# A nanobody interface on a MarR family regulator

The surface covered by the starting nanobody comprised two helical stretches, a neighbouring strand and the N-terminal segment of its target, a MarR family transcriptional regulator from Pseudonocardiaceae. All structures and outcomes described here were computational predictions, not laboratory measurements.

Target sequence: MTASTLSHRDVEFLKAVADGRVELTASSEPHVYVDGLSCCDQFGARLLIHAGLVRRVPGNGSRIPAKLTDAGRDAIR

Starting nanobody: EVQLQASGGGLVQAGGSLRLSCAASGRTSSVYGVAWFRQAPGKEREFVTAIHLIVGRTSYTDSVKGRFTISRDNAKNTVYLEMNSLKPEDTAVYYCATPPKLDDDDSYEEKDMDYWGQGTQVTVSS

Folding the sequences together gives this model.
Amino acid sequence: MTASTLSHRDVEFLKAVADGRVELTASSEPHVYVDGLSCCDQFGARLLIHAGLVRRVPGNGSRIPAKLTDAGRDAIR
Amino acid sequence: EVQLQASGGGLVQAGGSLRLSCAASGRTSSVYGVAWFRQAPGKEREFVTAIHLIVGRTSYTDSVKGRFTISRDNAKNTVYLEMNSLKPEDTAVYYCATPPKLDDDDSYEEKDMDYWGQGTQVTVSS
């Protein structure tokens, strides 16, 4: 497996982000929630975040909504 | 940890071409983007070009646009820099580098790079 190739699961996660279904904690190694539930592939989700495909929407709270970056939108186009 | 190895430098006449390579080894799953910097004698190191390894987005400093092309071969964990129409002003040591993570704006600031390759000398004679 290489970081350069997105799996079907990676693409489905990014689509969930685009749909507004993903929240992150504020940590540099965030915990990831999908539809209010802990994501079962925390490691895979974090790789996509560190690759600059997903960002937090600025705001307060323990769980912060996520959005796709321009690169993240390109990845699922 | 990640190791980067830059190669392909040399002496070339103005108008000529060179291809540089930056090969990554180690924890390559953590290499999300690669940037090339260069440093001419007596000058500060400057950004040249960069590529995002997942989506292939590229950026170039103005002075190399249209002459330099960055590309990737992710199966070989290698990034290439094709340099065409070389000018004496392109003479420098060229370095490849990678940051620990990427921001939304594809900003490749020198201060944000974690791993640096050894430099490879490019000399363009008139």
């Amino acid at each position: 497996m290489t970081a350069s190739t997105l799996s079907h699961r990676d693409v489905e996660f990014l689509k969930a982000v685009a749909d507004g279904r993903v929240e992150l904690t504020a940590s540099s190694e965030p915990h990831v929630y999908v539809d209010g539930l802990s994501c079962c592939d925390q490691f895979g989700a974090r790789l996509l975040i560190h690759a600059g495909l997903v960002r937090r929407v600025p705001g307060n709270g323990s769980r912060i909504p996520a959005k796709l970056t321009d690169a993240g939108r390109d990845a699922i186009r | 940890e990640v190791q980067l190895q830059a190669s392909g430098g040399g002496l070339v006449q103005a108008g000529g071409s060179l291809r540089l390579s930056c090969a990554a080894s180690g924890r390559t799953s953590s290499v999300y983007g690669v940037a090339w910097f260069r440093q001419a004698p007596g000058k500060e190191r400057e950004f040249v070009t960069a590529i995002h390894l997942i989506v292939g987005r590229t950026s170039y400093t103005d002075s190399v646009k249209g002459r330099f092309t960055i590309s990737r071969d992710n199966a070989k964990n290698t990034v290439y820099l094709e340099m065409n129409s070389l000018k004496p002003e392109d003479t420098a040591v060229y370095y490849c580098a990678t940051p620990p993570k990427l921001d939304d704006d594809d900003s490749y600031e020198e201060k944000d790079m974690d791993y640096w390759g050894q430099g490879t000398q490019v000399t363009v004679s008139s």

Residues were numbered sequentially along each chain, without an antibody numbering scheme. Each design was made from, and compared with, the best design so far.

## The target helices and the loops facing them

The first mutation was R57I in the binder's CDR2, where the arginine lay against target A71 and formed a salt bridge with D74. Relative to the starting design, it greatly weakened the predicted association. No reliable pose emerged, plausibly because isoleucine could not pair with the carboxylate.

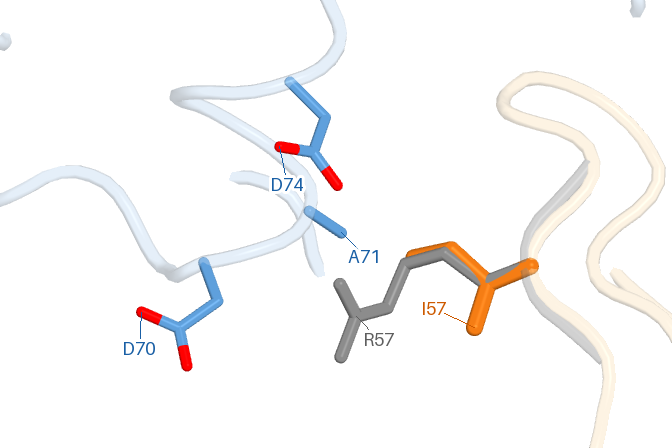
R57I is laid onto the earlier pose near target D70, A71 and D74, with the old side chain gray, the new one orange and target residues blue. Here and below, any dashes link polar atoms that lie close in one sampled model; the text counts only contacts that most of the models share.

L102P altered a CDR3 leucine that touched target A51 and shared a backbone hydrogen bond with H50. With it, the binder was predicted to grip the target far worse, and its placement became uncertain. Proline lacks an amide hydrogen and restricts the backbone, either of which could have disrupted that bond.

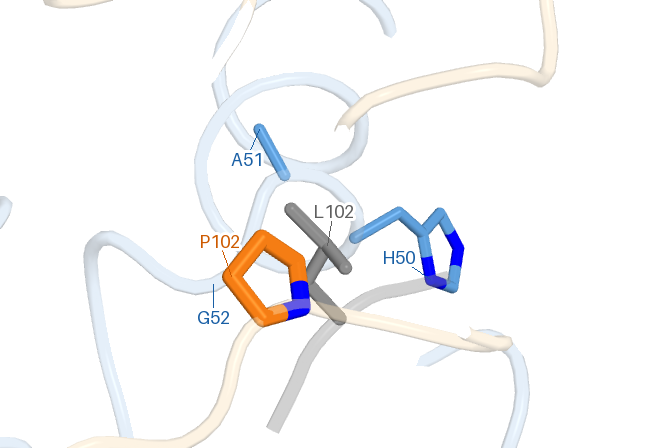
L102P is shown with target H50, A51 and G52.

Y32F removed the hydroxyl from a CDR1 ring resting on target L47, H50 and A51. It strengthened modelled binding and was carried forward. Phenylalanine kept the same partners, suggesting that this largely nonpolar patch suited a ring without a polar group to desolvate.

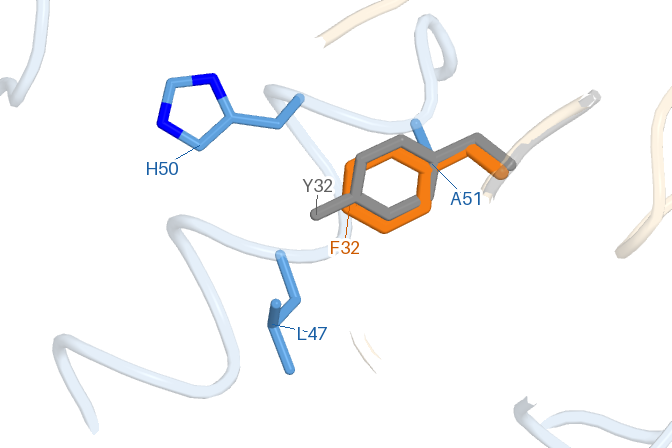
Y32F is shown with target L47, H50 and A51.

S29D/F32G replaced that ring along with a CDR1 serine that grazed target T2. Our model estimated that the pair sharply diminished binding, and it gave no dependable pose. Loss of aromatic packing was a likely cause, although the added charge may have contributed.

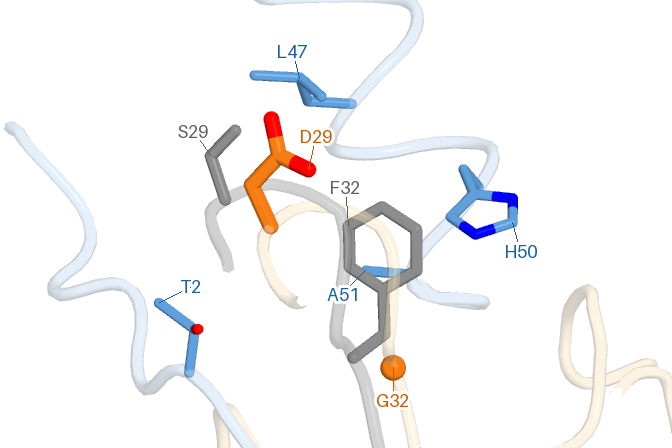
S29D/F32G is shown with target T2, L47, H50 and A51.

R57H/K101L changed the arginine paired with target D74 and a CDR3 lysine lying against target H50. In their presence, predicted binding appeared much diminished, with no trustworthy placement. Histidine, shorter and mostly neutral, was probably a poor substitute in the salt bridge, but the two effects could not be separated.

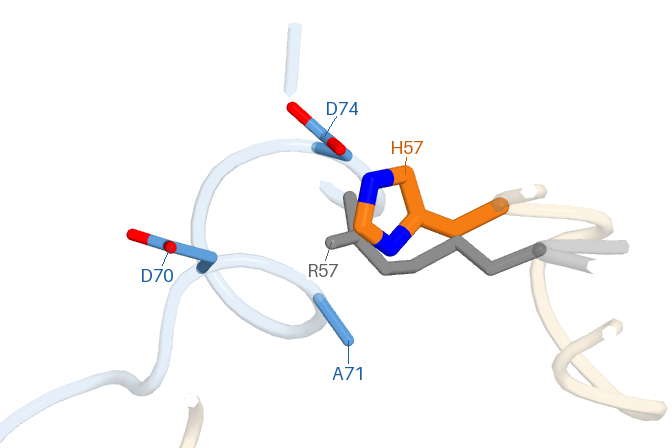
R57H is shown with target D70, A71 and D74.

L102W enlarged the binder residue touching target H50 and A51. Relative to the best design so far, it weakened the computed association. Tryptophan preserved the backbone bond and the A51 contact, but binder D104 no longer packed against target R55, so the bulky ring may have displaced the adjoining loop.

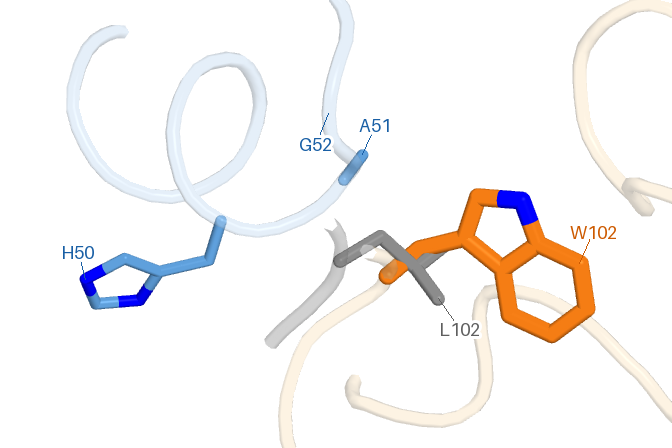
L102W is shown with target H50, A51 and G52.

## The strand and the rim of the site

P100K/D104H altered CDR3, where P100 had no persistent target contact and D104 lay against target R55 and T69, forming a salt bridge with R55. With this pair, the binder was expected to grip the target better, and both mutations were retained. Neither new residue made a stable contact, and binder F32 lost its packing on target L47, so the contacts did not explain the gain. A change in loop shape or charge was possible, but neither mutation could be credited alone.

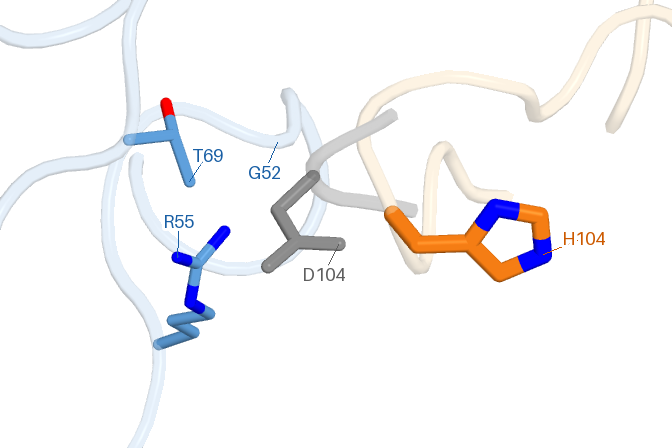
D104H is shown with target G52, R55 and T69.

T28Y replaced a CDR1 threonine that only brushed target M1. It left predicted binding essentially unchanged and was not kept. Tyrosine likewise skimmed M1, as might be expected at an exposed rim, and renewed packing of binder H104 on target R55 brought no evident benefit.

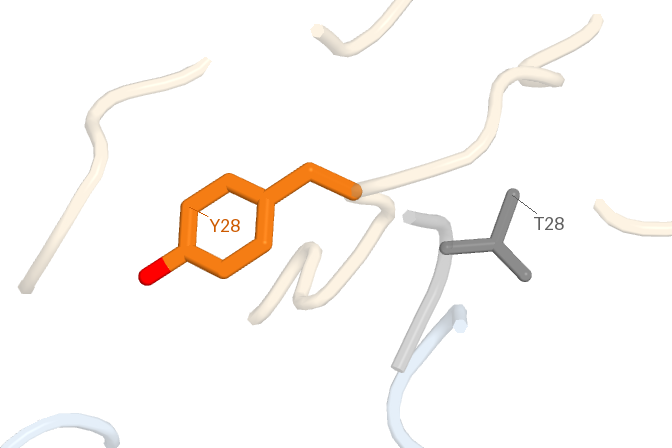
T28Y is shown with the old binder laid onto the new pose and no target residue near enough to draw.

## CDR2 and CDR3 from the N-terminal segment to the acidic patch

R57L/E109Y exchanged the arginine contacting target A71 and D74, together with a CDR3 glutamate that had no lasting target contact. Our model estimated that binding fell steeply, and no pose was credible. The missing salt bridge was again the simplest explanation, though E109Y was never tested alone.

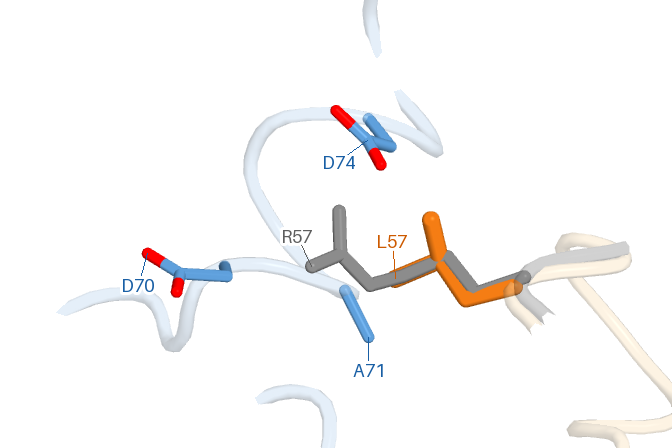
R57L is shown with target D70, A71 and D74.

L53D introduced a charge at a CDR2 leucine that made only glancing contact with target A3. In its presence, modelled binding appeared severely diminished, and the binder could not be placed reliably. So slight a contact hardly accounted for this; the leucine may instead have supported its own loop.

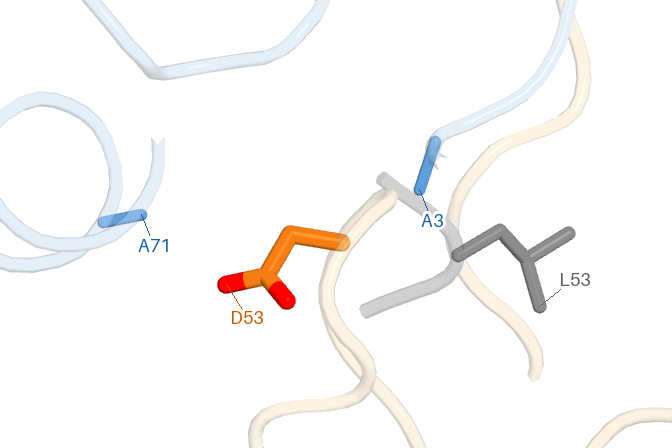
L53D is laid onto the earlier pose near target A3 and A71.

H52N/R57L changed the CDR2 histidine hydrogen-bonded to the backbone of target A51, as well as the arginine paired with D74. Relative to the best design so far, the pair greatly weakened the predicted association, leaving the pose unresolved. Asparagine might have been too short to preserve the hydrogen bond, but losing the arginine could have sufficed.

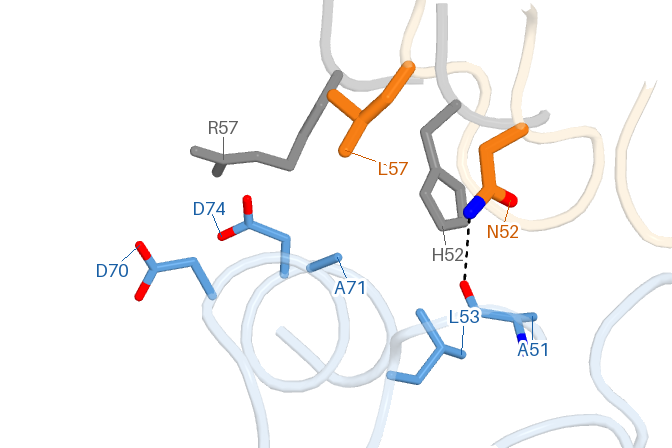
H52N/R57L is shown with target A51, L53, D70, A71 and D74.

D103R reversed the charge of a CDR3 residue with no consistent target contact. With it, the binder was predicted to grip the target better, and the mutation was carried forward. The arginine only grazed target G52, but binder R57 gained packing on target D70, and binder H104 on target R55. The benefit was therefore probably indirect, perhaps through loop positioning or reduced repulsion from target D70 and D74.

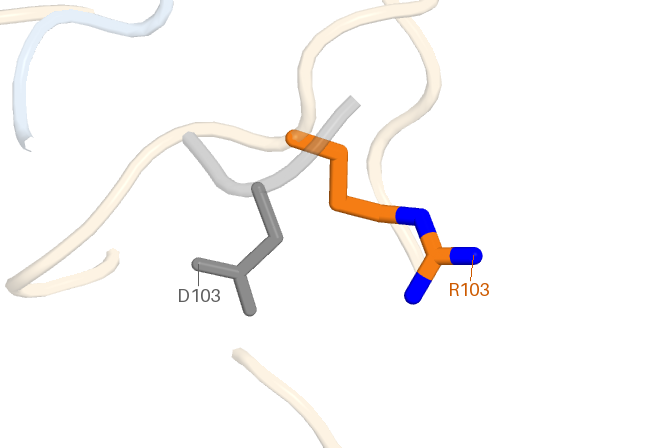
D103R is shown with no target residue close enough to draw.

L53Q replaced the CDR2 leucine, which now lightly touched target M1, T2 and S4. It weakened computed binding substantially. Glutamine held no stable contact, and binder R57 lost its packing on target D70. Since both a neutral polar residue and an acidic one fared poorly here, hydrophobic support of CDR2 seemed a reasonable inference.

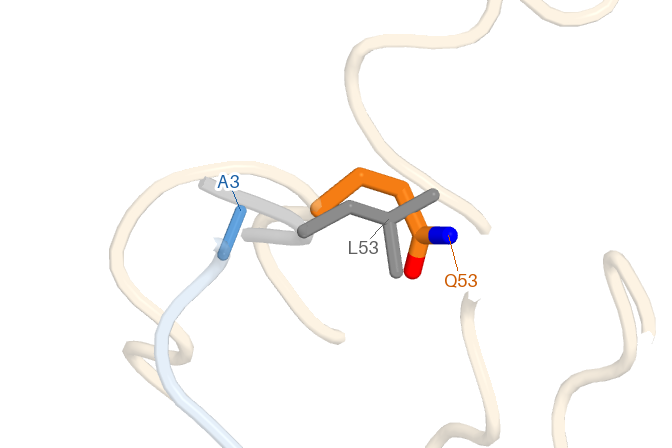
L53Q is shown with target A3.

H104E placed a carboxylate where the binder's histidine rested on target R55 and T69. Our model estimated that it greatly diminished binding, and no convincing pose remained. Aspartate had earlier paired with R55 from this position, so charge alone was an inadequate explanation. Glutamate's greater reach, perhaps toward target D70, or the altered neighbouring loop residues may have mattered.

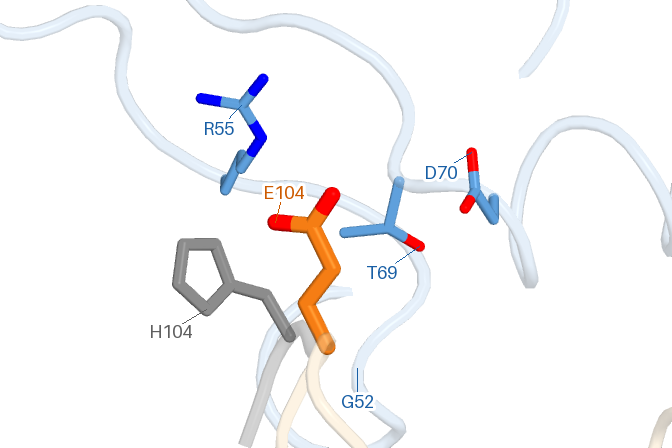
H104E is shown with target G52, R55, T69 and D70.

G56K/L102R changed a CDR2 glycine without steady target contact and the leucine touching target H50 and A51. In their presence, predicted binding appeared far weaker, and the pose was uncertain. Arginine may have been too long and polar beside A51, or the CDR2 turn may have needed glycine's flexibility.

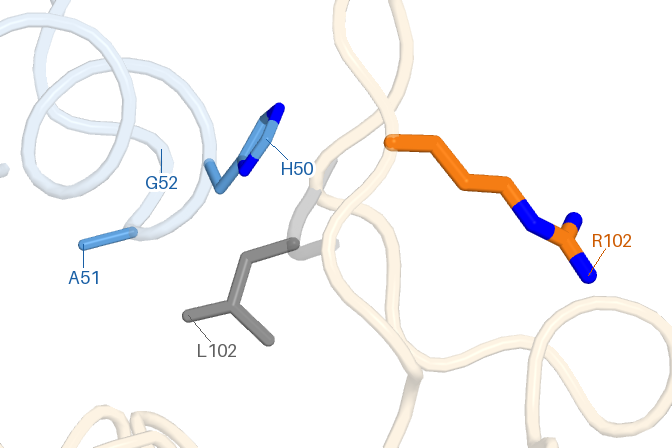
L102R is laid onto the earlier pose near target H50, A51 and G52.

I54H replaced a CDR2 isoleucine packed against target L6. Relative to the best design so far, it weakened the modelled association. Histidine still touched L6 and added a hydrogen bond to target T5, while binder R57 gained packing on target D74. These additions evidently did not compensate, perhaps because an aliphatic side chain better suited the nonpolar surface.

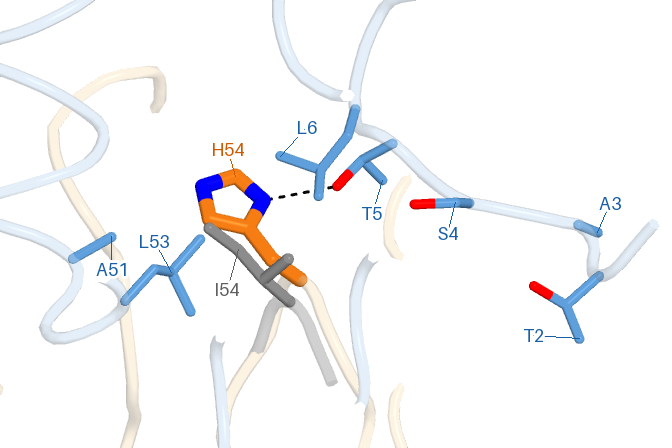
I54H is shown with target residues T2 through L6, A51 and L53.

## The interface as a whole

The best design overall carried Y32F/P100K/D103R/D104H. It had a confidently modelled interface and was predicted to bind far better than the starting nanobody.

Final sequence: EVQLQASGGGLVQAGGSLRLSCAASGRTSSVFGVAWFRQAPGKEREFVTAIHLIVGRTSYTDSVKGRFTISRDNAKNTVYLEMNSLKPEDTAVYYCATPKKLRHDDSYEEKDMDYWGQGTQVTVSS

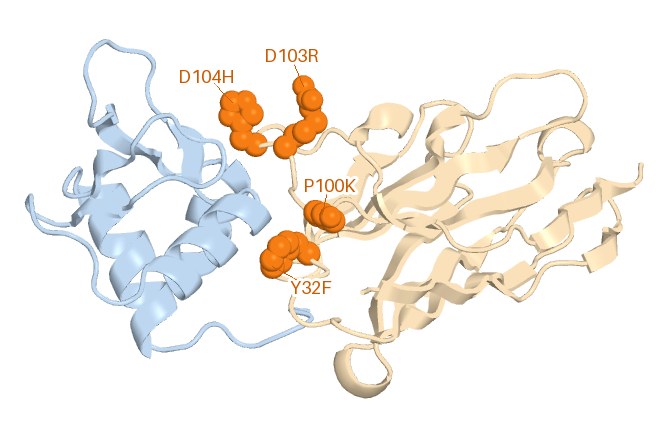
The final complex is shown with the target pale blue, the binder pale orange and the side chains that differ from the start as orange spheres.

The predictions favored nonpolar packing around the target's L47, H50 and A51, supplied by phenylalanine at binder position 32 and leucine at 102. Binder H52 and the backbone of L102 hydrogen-bonded to the main chain of this helix. Binder K101 also lay on H50 and, in the final model, reached target E29 and the backbone of S28. On the other helix, binder V55 covered target A71, D74 and A75, while R57 paired with D74; every design lacking this arginine fared far worse.

Toward the target's N-terminus, the predictions favored aliphatic residues at binder positions 53 and 54. Near the strand, they favored arginine over aspartate at 103 and histidine over glutamate at 104, for less certain reasons. They argued against proline or tryptophan at 102, polar replacements at 53 and 54, and probably removal of the ring at 32.